A phenylalanine sits at the end of a strand in the Tol-pal system-associated acyl-CoA thioesterase of a Gammaproteobacteria bacterium, offering a partner both backbone hydrogen bonds and an aromatic ring. That strand and its neighboring helix and loops are the target of a 69-residue minibinder.

The target sequence: MSKVHRCRDLDIFVFVEDTDFQGIVYHANYLKYFERARSSCLKDLDISQSEEIAVGKVFIIKTINIEFVKPAKIEDNLVVSSEIEYSSNARLFFHQQIKRKESDDIICSGKVEVCFYDQNKDKPVAFPKKLLKVFKNE

The starting binder: GARERAEFKALRKTTKEQLKEIVEFLEELGIKPDLLAAGGTLNVEFKPDGSLAIEYESKDFKIKVEKKS

Computed backbone of the complex, before any changes:
Amino acid sequence: MSKVHRCRDLDIFVFVEDTDFQGIVYHANYLKYFERARSSCLKDLDISQSEEIAVGKVFIIKTINIEFVKPAKIEDNLVVSSEIEYSSNARLFFHQQIKRKESDDIICSGKVEVCFYDQNKDKPVAFPKKLLKVFKNE
Amino acid sequence: GARERAEFKALRKTTKEQLKEIVEFLEELGIKPDLLAAGGTLNVEFKPDGSLAIEYESKDFKIKVEKKS
């Protein structure tokens, strides 16, 4: 069984700008909500993406799979939950879900395959030790 | 190894650039919330050759497209 790390939930308020004329959230914005949650999770583990970028190391997406269950709408209060599944020192999966807070309705679910890339060496590299240590037996 | 290195060279875009590319491509395909909001699945793959593959499927609608780099 793969080791899993549970991230802290992220609250999102749906603004007018996130929605179409019918008040329904654009599909692309769910991707942005997921990204904010992943970034928040890394920050909670004391991983600074800006510092990694400064030394030429970037998190990159290989695949995204999203299931849309029901739409979010203007002024909804959403909760993004995220878990990181360990696959290897060079490949992680984020399992993410968005729910409407008041009703507990599932809005969408996603699985994001991520790797860590060294632009200076032009190759994938192991994730930062601060991230990998959450999956080690200690 | 060498296989993993070759595979990831094709995926050198930053996460910011990747998200922008996905959003722009979905807009070009006309995938909008009111048209496709009744459920469905979205699959995105950044392939080693640098191309972007997108598949969207719902009850009555399916699109499979690839944008070559």
């Amino acid at each position: 069984m793969s080791k899993v790390h549970r991230c802290r939930d992220l609250d999102i308020f749906v603004f007018v700008e996130d929605t179409d004329f019918q008040g329904i959230v654009y599909h692309a914005n769910y991707l942005k909500y997921f990204e904010r949650a992943r970034s928040s999770c890394l920050k909670d583990l004391d991983i600074s993406q800006s510092e990694e970028i400064a030394v030429g190391k970037v998190f990159i997406i290989k695949t995204i799979n999203i299931e849309f269950v029901k739409p979010a709408k203007i002024e909804d209060n959403l909760v993004v939950s995220s878990e990181i599944e360990y696959s290897s020192n060079a490949r992680l999966f984020f399992h993410q879900q968005i729910k409407r807070k008041e009703s507990d309705d599932i809005i969408c679910s996603g699985k994001v395959e991520v790797c860590f890339y060294d632009q200076n060496k032009d190759k994938p590299v192991a994730f930062p030790k601060k991230l990998l240590k959450v999956f080690k037996n200690e | 190894g060498a296989r993993e290195r070759a595979e990831f060279k094709a995926l050198r875009k930053t996460t910011k650039e990747q998200l922008k590319e996905i959003v722009e491509f979905l807009e070009e395909l006309g995938i909008k919330p009111d048209l496709l909001a009744a459920g469905g699945t979205l699959n995105v793959e950044f392939k080693p050759d640098g191309s972007l593959a997108i598949e969207y499927e719902s009850k009555d609608f399916k699109i499979k497209v690839e944008k070559k780099s």

Every structure and binding outcome here is computed, and none is measured. At the start, binder residues 40 to 46 pair with the target strand running from Lys62 to that phenylalanine, Phe68, while a binder helix lies across target Ala28, Glu35 and Ile61. Each variant makes substitutions in the binder, starting from the best design so far.

What does p.Leu19Tyr/p.Phe46Leu do? Binder Leu19 rests against target Glu35 from the helix, and Phe46 against target Ile61 from the strand. The variant ranks far lower and is dropped. It has no reliable bound position, so there are no new contacts to show which substitution is responsible.

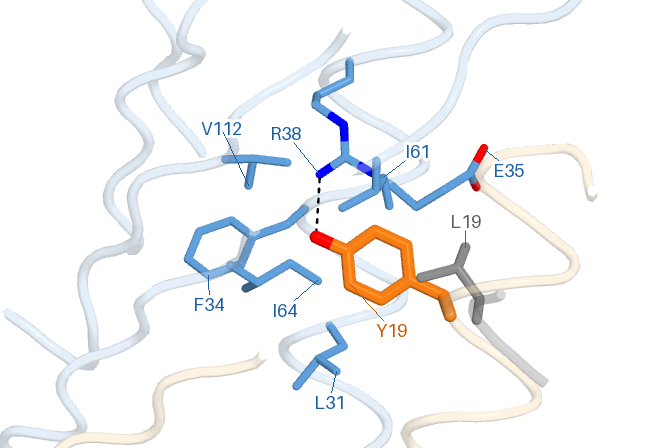
Close-up of p.Leu19Tyr, with the old side chain gray, the new one orange, and target residues including Leu31, Glu35 and Ile61 blue. These views use one predicted model apiece and draw its polar contacts as dashes; only those that persist from model to model count as bonds in the text.

How does p.Phe8Ile/p.Thr14Asn fare? In the binder's opening loop, Phe8 leans on target Tyr117 and Thr14 grazes target Val58. The pair is predicted to be neutral and is not kept. Ile8 makes no lasting contact while Asn14 settles against target Val58, so small effects may cancel, or neither may matter much here.

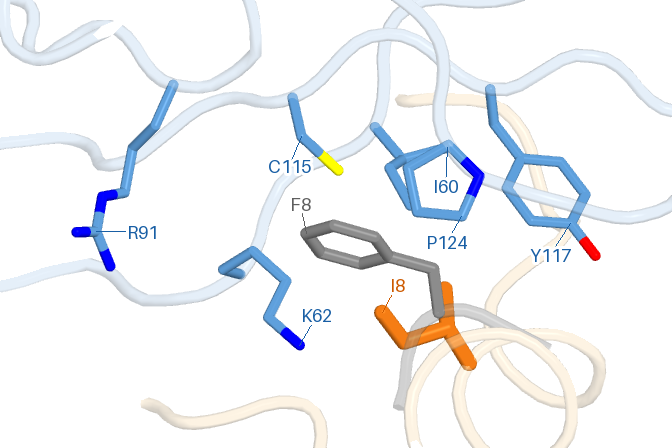
The p.Phe8Ile substitution near target Ile60, Tyr117 and Pro124.

And p.Phe8Ile/p.Glu45Asn? This replaces the same ring along with binder Glu45, which lies against target Thr63. The ranking hardly moves, and the starting design stays. Ile8 again lets go of the target, while Asn45 preserves the threonine contact, which apparently needs no negative charge.

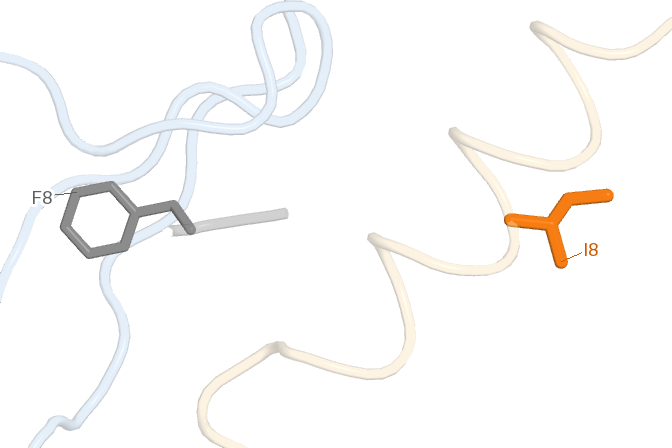
The p.Phe8Ile substitution, with the old binder laid onto the new pose and no target residue near enough to draw.

What comes of p.Ala37Ile/p.Val65Ala? Binder Ala37, in a loop, only brushes target Ile24, His27 and Pro71, and binder Val65 has no lasting target contact. The modelled interaction gets stronger, and both substitutions carry forward. Ile37 nestles against target Ile24 and Pro71, while Ala65 stays off the interface. Added hydrophobic contact is a plausible cause, though neither change is tested alone.

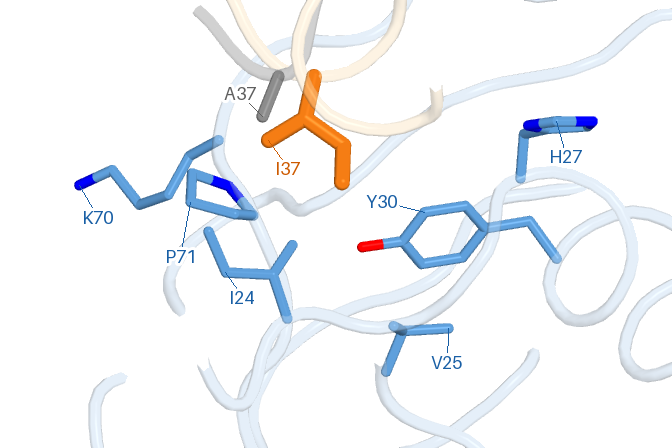
The p.Ala37Ile substitution among target Ile24, His27 and Pro71.

What about p.Thr15Glu/p.Leu26Thr/p.Gly40Ala/p.Asn43Ser? Binder Thr15 hydrogen-bonds to the backbone of target Phe59, Leu26 touches target His27, Gly40 pairs with target Phe68, and Asn43 bonds to target Asn65. The result is a predicted gain, and all four are kept. Glu15 forms a salt bridge with target Arg38 and touches target Ile61, despite the like charge of target Glu35 nearby. Ala40 adds packing against target Phe68, while Thr26 and Ser43 retain the old partners. The salt bridge and extra packing may both contribute.

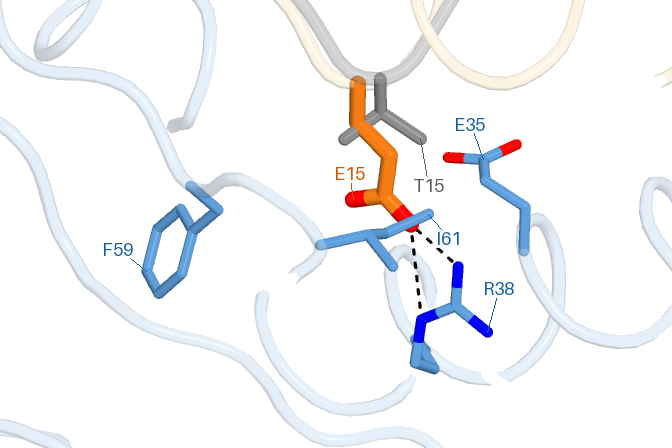
The p.Thr15Glu substitution beside target Glu35, Arg38, Phe59 and Ile61.

Does p.Leu36Phe change anything? By now, binder Leu36 has no persistent contact with the target. The variant ranks higher and becomes the best design so far. The new ring lies against target Phe68, Val69, Lys70 and Pro71, the binder shifts, and its Pro33 gains backbone hydrogen bonding with target His27. This substitution earns the credit alone, probably because a broad ring covers surface that leucine misses.

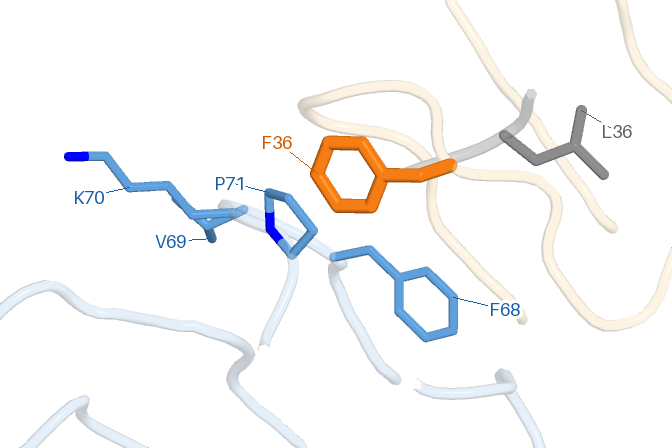
The p.Leu36Phe substitution with target Phe68, Val69, Lys70 and Pro71.

Where does p.Leu11Gly/p.Val23Ala lead? Binder Leu11 has no regular partner, and Val23 sits against target Ala28. The pair is predicted to be beneficial and is adopted. Gly11 skims target Val58, Ile60, Tyr117 and Gln119, Ala23 only grazes target Ala28, and binder Arg12 regains a salt bridge to target Asp122. These contacts do not clearly explain the result.

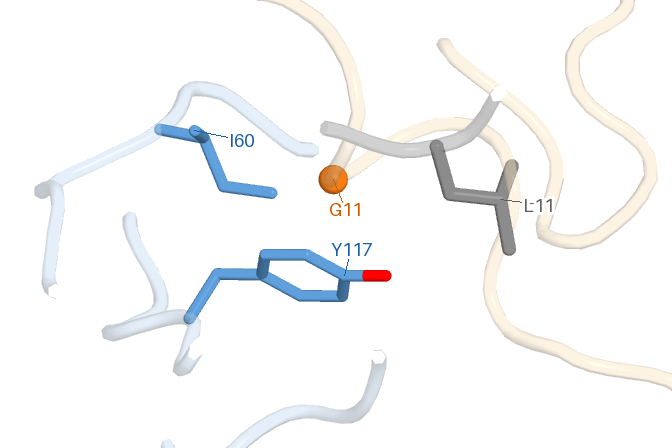
The p.Leu11Gly substitution near target Ile60 and Tyr117, with the old binder laid onto the new pose.

What happens with p.Phe8Val/p.Gln18Leu? Binder Phe8 now contacts target Tyr117 and Pro124, while Gln18 touches target Ile61 and hydrogen-bonds to its backbone. A large predicted loss rules the variant out. Val8 loses its hold, and Leu18 scarcely reaches target Ile61. A leucine side chain cannot replace the amide's hydrogen bond, which may compound the loss of the ring.

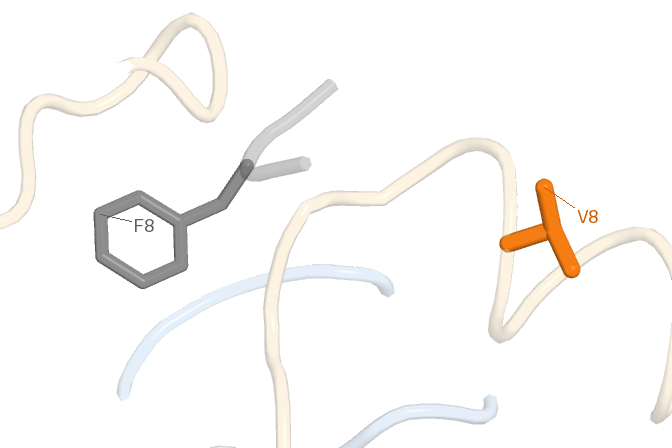
The p.Phe8Val substitution, with the old binder laid onto the new pose and no target residue within drawing range.

How does the binder respond to p.Gly11Leu/p.Glu15Ser/p.Asp34Ala/p.Phe36Pro? Its Gly11 skims the target, Glu15 pairs with target Arg38, Asp34 touches target Asp20 and Tyr26, and Phe36 covers target Phe68 through Pro71. The modelled interaction gets weaker, so none is kept. Ser15 retains only target Ile61, Ala34 makes glancing contacts, and Leu11 and Pro36 make no stable ones. The missing salt bridge and ring are likely contributors.

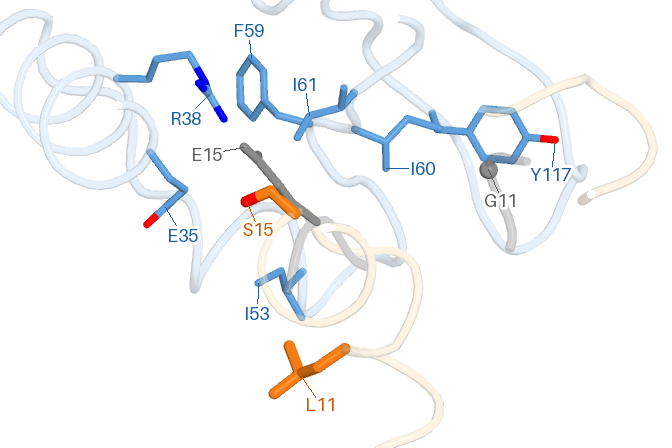
The p.Glu15Ser and p.Gly11Leu substitutions with target residues including Arg38, Ile61 and Tyr117.

What follows from p.Glu7Ser/p.Phe36Met/p.Leu42Asn/p.Phe46Asn? Binder Glu7 has no regular partner, Phe36 covers target Phe68 through Pro71, Leu42 meets target Ile66 and Phe68, and Phe46 meets target Ile61. The variant ranks far lower and is discarded. Ser7 brushes target Tyr117, and Met36 touches target His27 and Phe68. Both asparagines keep the strand pairing but trade packing for hydrogen bonds, which suggests that polar contacts replace hydrophobic cover poorly here.

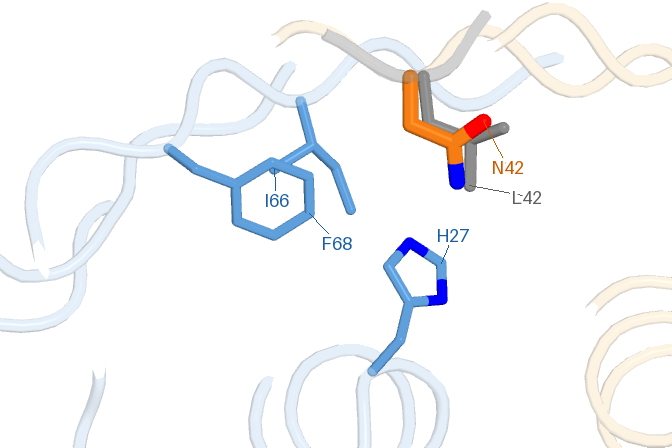
The p.Leu42Asn substitution beside target His27, Ile66 and Phe68.

What is the effect of p.Phe8Ile/p.Ala40Gly? Binder Phe8 rests on target Tyr117 and Pro124, and Ala40 pairs with target Phe68. The combination is predicted to be deleterious and is left behind. Ile8 only grazes target Asp122, Gly40 keeps the pairing, and binder Lys32 and Pro33 lose their bonds to target His27. Since Ile8 is tolerated in earlier variants, the cause may be glycine's flexibility or a greater reliance on Phe8 in this pose.

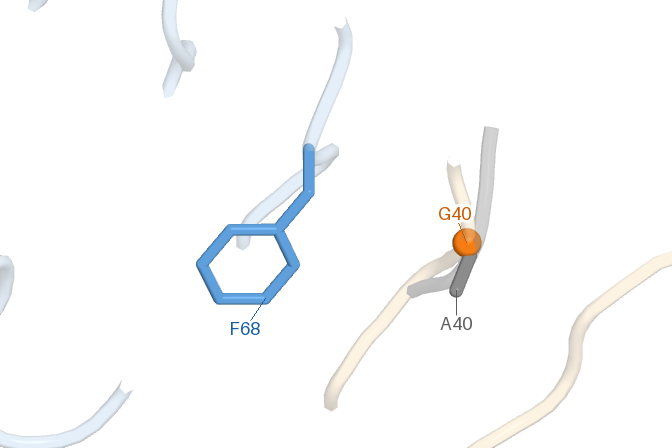
The p.Ala40Gly substitution next to target Phe68.

What does p.Gly11Leu do alone? Binder Gly11 lightly touches the patch around target Tyr117. The predicted effect is about neutral, so glycine stays. Leu11 leans on that tyrosine while binder Arg12 loses its salt bridge, perhaps an even trade. This hints that the earlier predicted gain from p.Leu11Gly/p.Val23Ala owes more to Ala23.

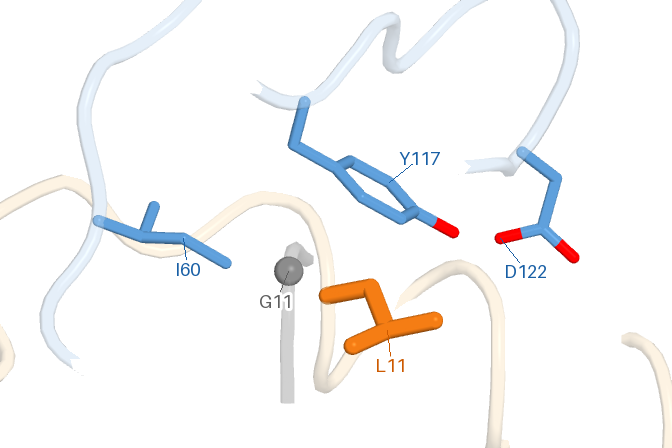
The p.Gly11Leu substitution with target Ile60, Tyr117 and Asp122.

How does p.Phe8Leu/p.Glu15Pro/p.Leu19Arg/p.Val44Ile compare? Binder Phe8 contacts target Tyr117, Glu15 pairs with target Arg38, Leu19 lies across target Leu31, Lys32 and Glu35, and Val44 meets target Ile64. The modelled interaction gets much weaker, and the set is dropped. Arg19 forms a salt bridge with target Glu35 and Ile44 preserves the old contacts, but Leu8 and Pro15 hardly reach the target. Proline removes a charge pair and may also distort the helix.

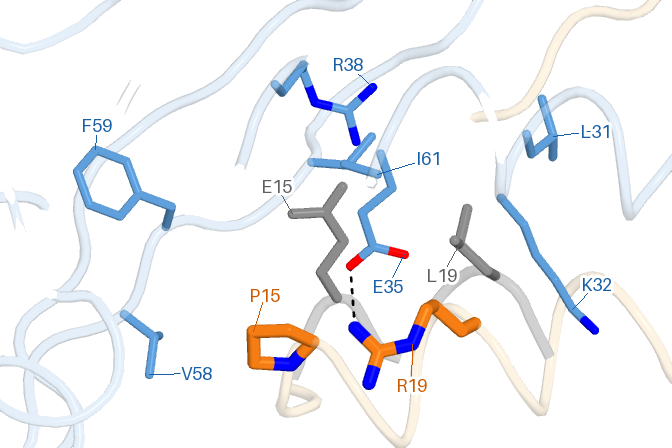
The p.Leu19Arg and p.Glu15Pro substitutions with target residues including Leu31, Glu35 and Arg38.

What of p.Ile22Trp/p.Ile31Leu/p.Pro33Asn/p.Ser43Asn? Binder Ile22 touches target Leu31, Ile31 brushes target His27, Pro33 engages target Tyr26 and His27, and Ser43 bonds to target Asn65. The predicted loss is large, and nothing carries forward. Trp22 spreads over target His27, Ala28 and Leu31, Asn33 bonds to target Asp20, Val25 and His27, and the other two keep their contacts. The added contacts do not explain the drop, though tryptophan's bulk or the loss of proline's rigidity might.

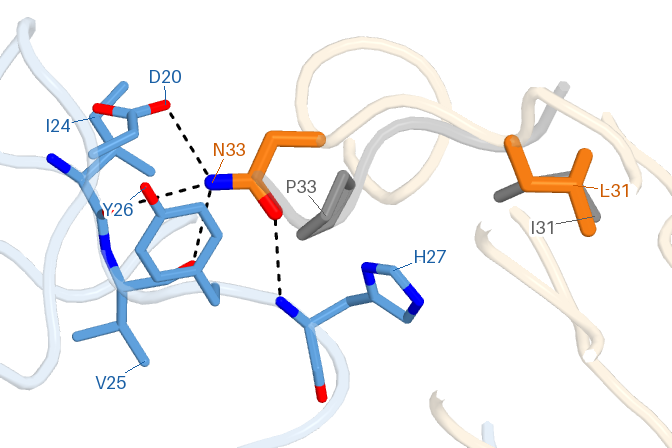
The p.Pro33Asn and p.Ile31Leu substitutions near target Asp20, Tyr26 and His27, with the old binder laid onto the new pose.

How does p.Leu19Trp turn out? Binder Leu19 sits against target Leu31, Lys32 and Glu35. The variant ranks lower, so leucine remains. Trp19 loses target Leu31, and binder Val44 stops packing against target Ile64. The large ring probably fits this space poorly, in line with the predicted losses for variants containing Tyr19 or Arg19.

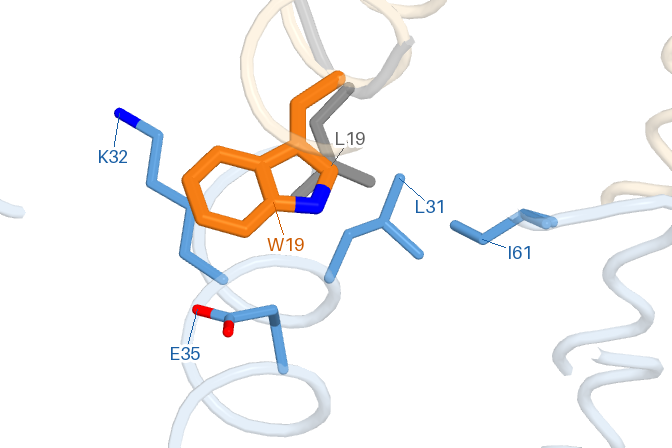
The p.Leu19Trp substitution among target Leu31, Lys32, Glu35 and Ile61.

Does p.Ala38Ser make a difference? Binder Ala38 grazes target Phe68 and Val69 from a loop. The variant ranks about level and is not adopted. Ser38 hydrogen-bonds to the backbone of target Val69, but that may simply replace a bond to water.

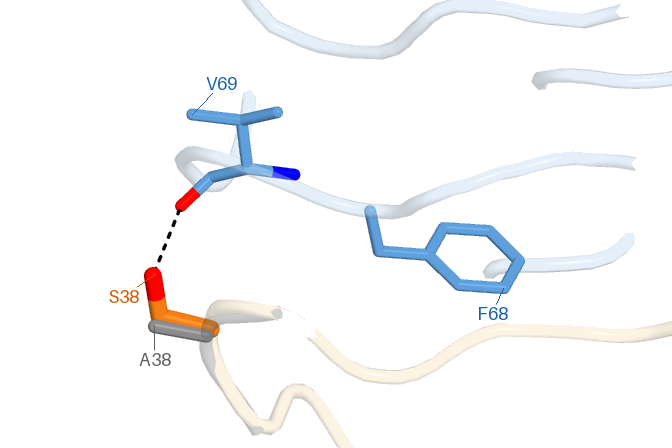
The p.Ala38Ser substitution beside target Phe68 and Val69.

The best design overall carries p.Leu11Gly/p.Thr15Glu/p.Val23Ala/p.Leu26Thr/p.Leu36Phe/p.Ala37Ile/p.Gly40Ala/p.Asn43Ser/p.Val65Ala. It ranks far higher than the start, with a confidently predicted interface.

Its sequence: GARERAEFKAGRKTEKEQLKEIAEFTEELGIKPDLFIAGATLSVEFKPDGSLAIEYESKDFKIKAEKKS

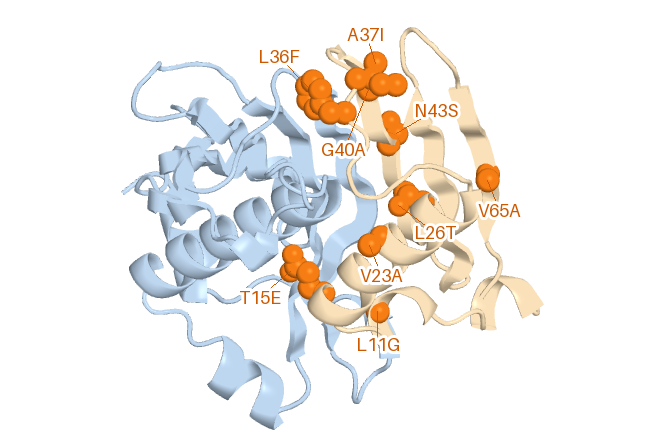
The final complex, with the target pale blue, the binder pale orange, and side chains that differ from the start as orange spheres.

The predictions favor a binder strand paired with target Lys62 through Phe68 and bearing hydrophobic side chains at positions 42, 44 and 46. The clearest single predicted gain is an aromatic ring at binder position 36, covering target Phe68 through Pro71. In the binder helix, they favor leucine at 19, an acid at 15 facing target Arg38, and an amide at 18 reaching the backbone of target Ile61. In the loops, they favor binder Phe8 against target Tyr117 and binder Pro33 beside target Tyr26 and His27. Apart from positions 19 and 36, these preferences rest on grouped substitutions, as does the support for binder Ala23, Ile37 and Ala40.

The predictions disfavor extra bulk at binder position 19 and, less certainly, proline at 15 or 36 and polar replacements at 42 and 46. An added hydrogen bond or salt bridge is no guarantee of a predicted gain, especially when it comes at the cost of packing.